Engineer: The target is large ribosomal subunit protein eL8: MEKSYVKFETPEDVSQKALDLVESSYRTGKVKKGTNEVIKSIERGESKLVVIAEDVNPPEVVYYLPSLCEDKKVPYVYVKKKADLGSKVGIASAASVSIVDYGKNEELYKSIVSALEQIKK

The starting nanobody, numbered sequentially along its chain, is: DVQLVESGGGLVQAGGSLRLSCAASGFTFSDYIMYWGRQAPGKGREWVSDIFSSGTFTYYASSVKGRFTISRDNAKNTLYLQMNNLKPEDTALYYCVKGDVRDGQIHNVWGQGTQVTVSS

Co-folded model of the target and the binder:
């Protein structure tokens, strides 16, 4: 049951947009990093987009996130490596990141979210 | 009302080229991200390419990168897809899509599609 929390294939260019949005939101907006803070942001209705790494081990750390996002109607996408995700928010690795405020990056955000209609099937 | 009318599809031999057009009306075209999507027979929908409102940033599915070029003419309210080195697996109904996200919810509008058939 490897990658059971990875519910759909995210195209490489969409994953790169997600990494770019995380980086710019970290610099000019507001992000949450760390599983507990990500979960809290989803439950509180603060999260605009959740980015989840596909290589999380153990997977239990992020296993619940897709279901929680679906329940709370929060968009989510995947990136291949937690090291890449962590580097965008100033740490060695991050299993997930929640974008709470994308700042002036609205078009990049909308580009990712609107594409999910085709990607999640 | 929003209308998206695709054209330029047809039958072409493998290795050939086609240029798709999408005439847009009923909204301020230059304010919106536009997409091309496709659906091959018996398969689900596939995101192919998108282009930001200014036309400056473009993105592609791995299967078409290097062969397809998305562009837009905001003065003519027209979206384009230049398709080169076509392969049988590119056979699909191609849709023009107005990207629209409001309050985190997707409100995309789809055209009727134009058929592209690539023979081997």
């Amino acid at each position: 049951m490897e990658k059971s929390y990875v519910k759909f294939e995210t195209p490489e260019d969409v994953s790169q947009k997600a990494l770019d949005l995380v980086e710019s939101s970290y610099r000019t907006g507001k992000v949450k990093k760390g599983t507990n803070e990500v979960i809290k942001s989803i439950e509180r209705g603060e999260s605009k987009l959740v980015v989840i790494a596909e290589d999380v081990n153990p997977p239990e750390v992020v296993y619940y996130l897709p279901s929680l996002c679906e329940d709370k109607k929060v968009p989510y996408v995947y990136v291949k490596k937690k090291a890449d995700l962590g580097s965008k928010v100033g740490i060695a690795s991050a299993a997930s990141v929640s974008i709470v405020d994308y700042g002036k990056n609205e078009e990049l955000y909308k580009s990712i979210v609107s594409a999910l209609e085709q990607i999640k099937k | 009302d929003v209308q998206l009318v695709e054209s330029g599809g047809g039958l072409v031999q493998a290795g050939g080229s086609l240029r798709l057009s999408c005439a847009a009306s009923g909204f301020t075209f230059s304010d919106y991200i536009m997409y091309w999507g496709r659906q091959a027979p018996g398969k689900g929908r596939e995101w192919v390419s998108d282009i930001f409102s200014s036309g400056t940033f473009t993105y592609y599915a791995s299967s078409v990168k290097g062969r397809f070029t998305i562009s837009r003419d905001n003065a003519k309210n027209t979206l384009y897809l230049q398709m080169n080195n076509l392969k049988p697996e590119d056979t699909a109904l191609y849709y023009c899509v107005k990207g629209d996200v409001r309050d985190g919810q997707i409100h995309n509008v789809w055209g009727q599609g134009t058929q592209v058939t690539v023979s081997s």

Analyst: Every structure and binding effect discussed here is computed, not measured.

Engineer: After F52->K, does the binder attach better than before?

Analyst: No, it is predicted to attach far less well. The CDR2 phenylalanine rests against target E107, L108 and S111, whereas the lysine candidate has no reliable placement. A flexible, charged chain probably cannot replace the flat ring.

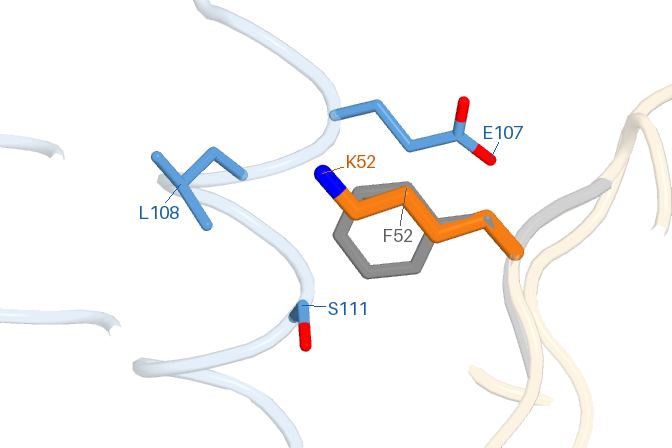
F52->K, overlaid on the earlier pose near target E107, L108 and S111, with the old side chain gray, the new one orange and target residues blue. Each close-up shows one of several predicted models, with close polar atoms joined by dashes; a bond that most other predictions lack is treated as absent in the text.

Engineer: Does the V101->D candidate gain or lose affinity?

Analyst: It loses a great deal of predicted affinity. The CDR3 valine sits against target K110, V113 and S114. With aspartate the binding mode becomes uncertain, perhaps because burying a charge beside target V113 is costly, even with a lysine nearby.

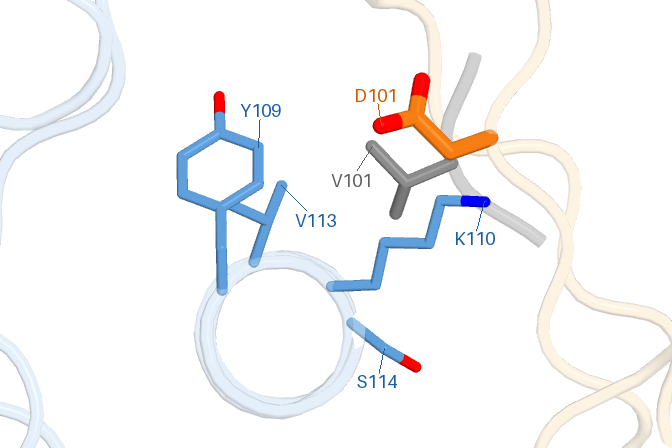
V101->D with target Y109, K110, V113 and S114.

Engineer: Does G99->L improve or worsen binding?

Analyst: It sharply worsens modelled binding. This CDR3 glycine only grazes target S114, yet leucine leaves no convincing complex. There may be no room for a large side chain, or the loop may need glycine's flexibility.

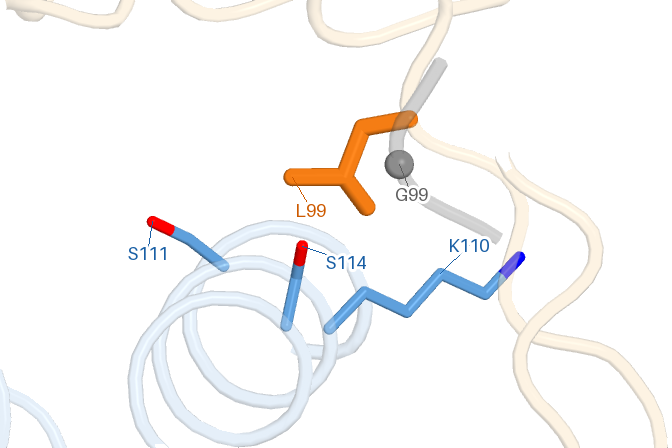
G99->L with target K110, S111 and S114.

Engineer: Is N108->L affinity-enhancing, affinity-reducing or neutral?

Analyst: Strongly affinity-reducing, by prediction. The CDR3 asparagine hydrogen-bonds to target E117 and the backbone of target S114. Leucine's side chain can make neither bond, which may be why the candidate cannot be placed reliably.

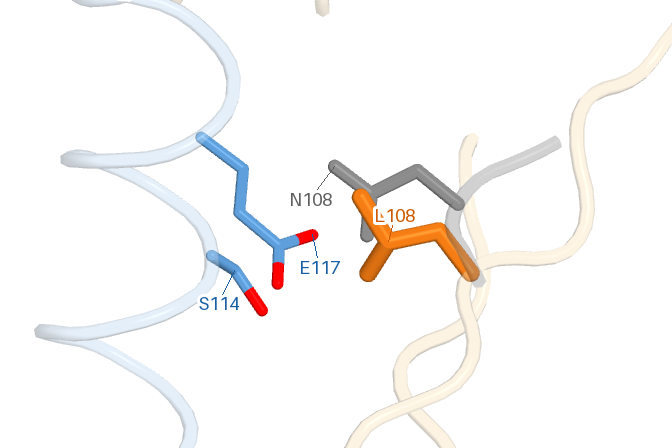
N108->L with target S114 and E117.

Engineer: Would F52->N be preferred over the running best?

Analyst: No, the running best, still the starting design, is expected to bind far better. No dependable arrangement emerges, and asparagine is probably too small and polar to cover target E107, L108 and S111 as the ring does.

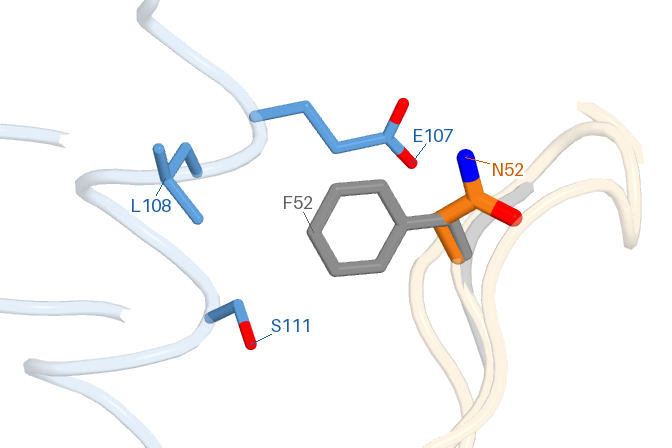
F52->N, overlaid on the earlier pose, with target E107, L108 and S111.

Engineer: Is S53->D deleterious to binding?

Analyst: Yes, severely so in the prediction. This CDR2 serine hydrogen-bonds to target E107 through both backbone and side chain. Aspartate leaves the pose unresolved, plausibly because its negative charge repels that glutamate.

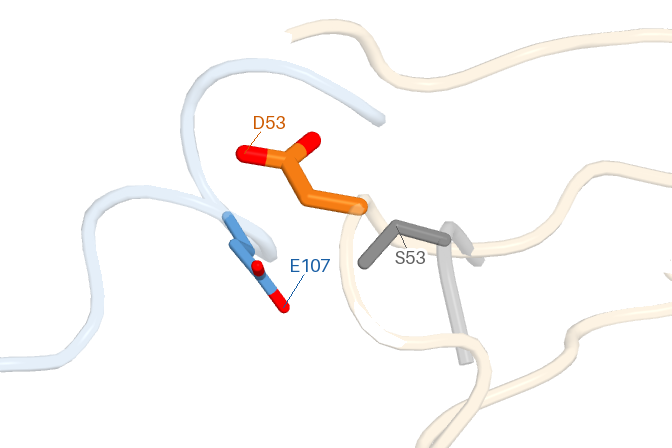
S53->D with target E107.

Engineer: After Y35->T, does the binder attach better?

Analyst: Yes, it is predicted to attach better. The CDR1 tyrosine lies against target S114 and A115, hydrogen-bonding to S114 and the backbones of S111 and A115. Threonine gives all that up and merely brushes target Q118, but binder framework residue W47 gains contact with target A115. Removing bulk may let the surfaces settle together more comfortably. This candidate becomes the running best.

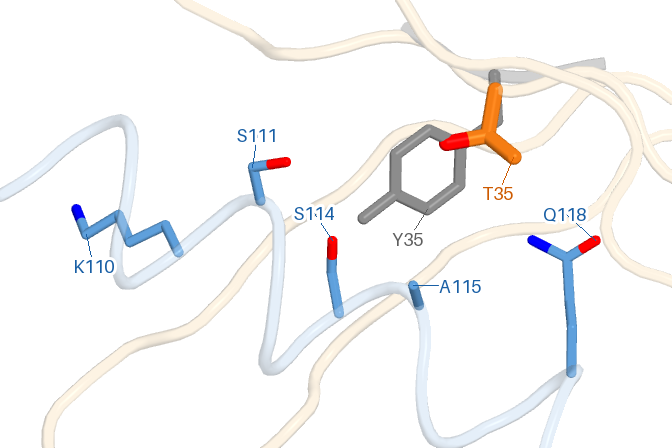
Y35->T with target K110, S111, S114, A115 and Q118.

Engineer: With T35 carried forward in the binder, does D50->H gain or lose affinity?

Analyst: Computed affinity falls steeply. In the running best, this CDR2 aspartate forms a salt bridge with target K17 and a hydrogen bond to target S111. Histidine is bulkier and lacks the negative charge, a likely reason no trustworthy complex appears.

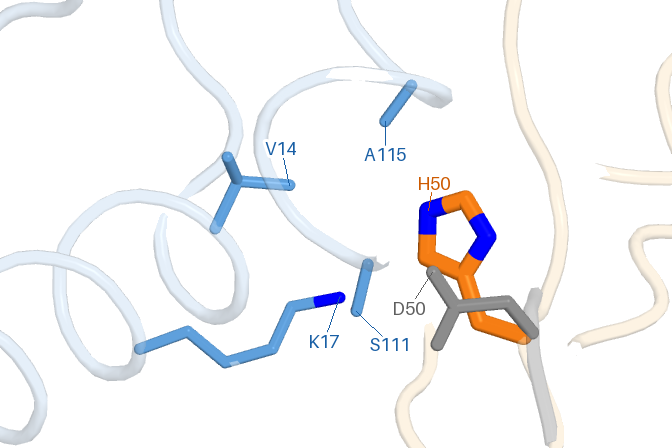
D50->H, overlaid on the earlier pose, with target V14, K17, S111 and A115.

Engineer: Does F52->L improve or worsen binding?

Analyst: It greatly worsens predicted binding. The ring's fit against target E107, L108 and S111 gives way to an uncertain placement. Since leucine is also hydrophobic, the aromatic shape or size seems to matter.

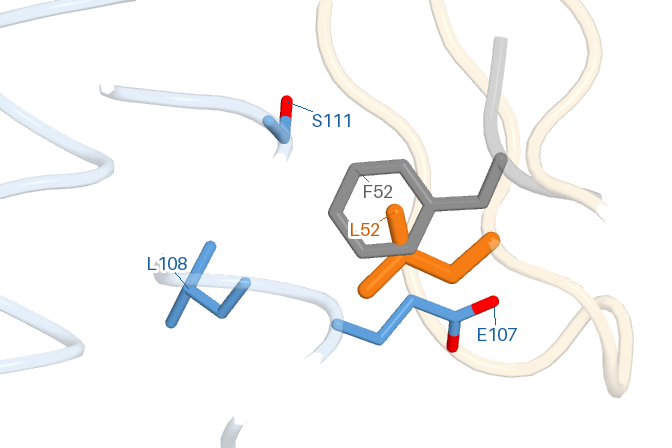
F52->L with target E107, L108 and S111.

Engineer: How would you categorise F52->S?

Analyst: As strongly affinity-reducing in the model, with no settled binding mode. Serine presumably leaves bare much of the patch on target E107, L108 and S111 that phenylalanine covers.

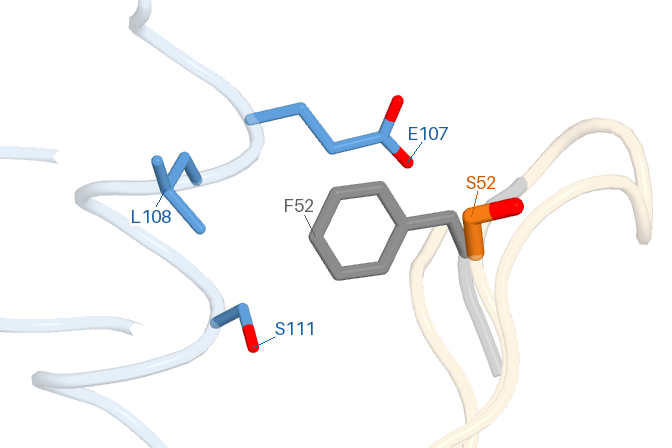
F52->S, overlaid on the earlier pose, with target E107, L108 and S111.

Engineer: Would S53->N be preferred over the running best?

Analyst: No, the running best is predicted to bind far better. Asparagine can form hydrogen bonds, yet this candidate has no reliable position on the target. Charge repulsion cannot explain that, so serine's bonds to target E107 may depend on its compactness.

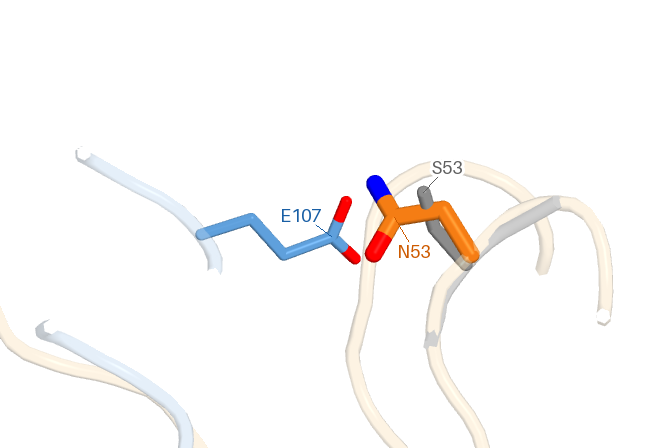
S53->N, overlaid on the earlier pose, with target E107.

Engineer: Is I106->V deleterious to binding?

Analyst: No, it is predicted to be about neutral. Either side chain at this CDR3 position touches target V113 and E117, so isoleucine's extra carbon appears to add little here. The running best keeps isoleucine.

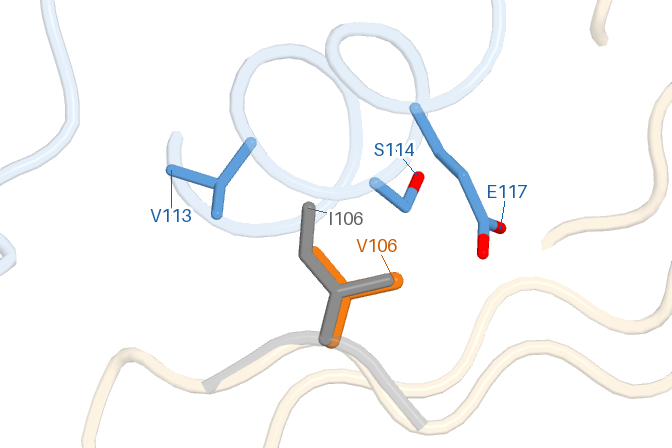
I106->V with target V113, S114 and E117.

Engineer: After S53->Y, does the binder attach better?

Analyst: No, it is expected to attach far less well, and its pose is uncertain. Tyrosine keeps a hydroxyl, but probably holds it too far out to reproduce serine's bonding to target E107. That again suggests a size limit.

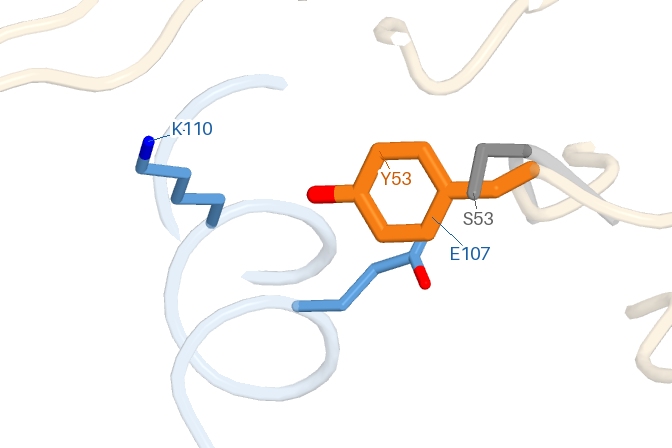
S53->Y, overlaid on the earlier pose, with target E107 and K110.

Engineer: Does the T35->N candidate gain or lose affinity?

Analyst: It gains predicted affinity. Where threonine scarcely reaches target Q118, asparagine hydrogen-bonds to it, and binder I106 picks up contact with target L116. The amide seems long enough to reach a partner without tyrosine's bulk. This substitution joins the running best.

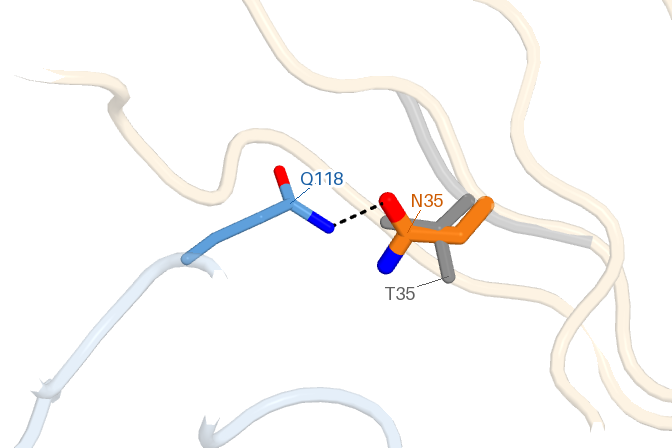
T35->N with target Q118.

Engineer: In the binder carrying N35, does F52->S improve or worsen binding?

Analyst: It again greatly worsens modelled binding, leaving no credible placement. The new hydrogen bond apparently cannot make up for removing the ring from target E107, L108 and S111.

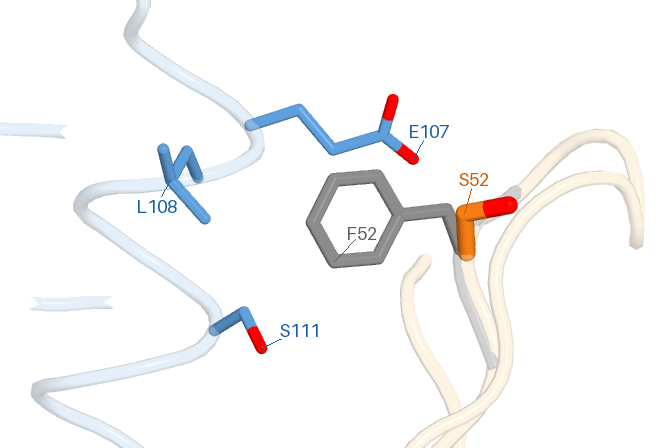
F52->S with target E107, L108 and S111.

Engineer: Which design is best overall?

Analyst: The starting nanobody with only Y35->N, reached by way of threonine. It is predicted to bind far better than the start, with a confidently modelled interface.

Its sequence is: DVQLVESGGGLVQAGGSLRLSCAASGFTFSDYIMNWGRQAPGKGREWVSDIFSSGTFTYYASSVKGRFTISRDNAKNTLYLQMNNLKPEDTALYYCVKGDVRDGQIHNVWGQGTQVTVSS

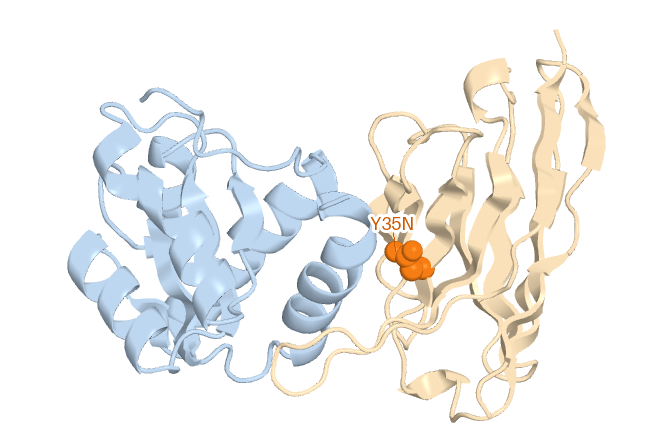
The whole final complex, with the target pale blue, the binder pale orange and the Y35->N side chain as orange spheres.

Engineer: What does this target want from a binder?

Analyst: The predictions favor close packing and well-placed hydrogen bonds along the target's helical stretch from E107 to Q118. On the binder, that means an aromatic ring at 52, compact serine at 53, glycine at 99, nonpolar valine at 101 and asparagine at 108, plus aspartate at 50 facing target K17. Position 35 does best with a modest polar side chain that reaches target Q118, while 106 accepts isoleucine or valine, at least alongside binder T35.

Binder I33, W47, Y59 and W110 add packing, and binder Y60 and K65 engage target D13, though no substitution tests these.

The predictions disfavor replacing the binder's ring at 52, even with leucine, adding bulk at 53 or 99, placing a negative charge at 101, and losing the charge at 50 or the amide at 108. They also caution against keeping a bulky residue just for its contacts: tyrosine at 35 looks well connected, yet both smaller replacements are predicted to bind better.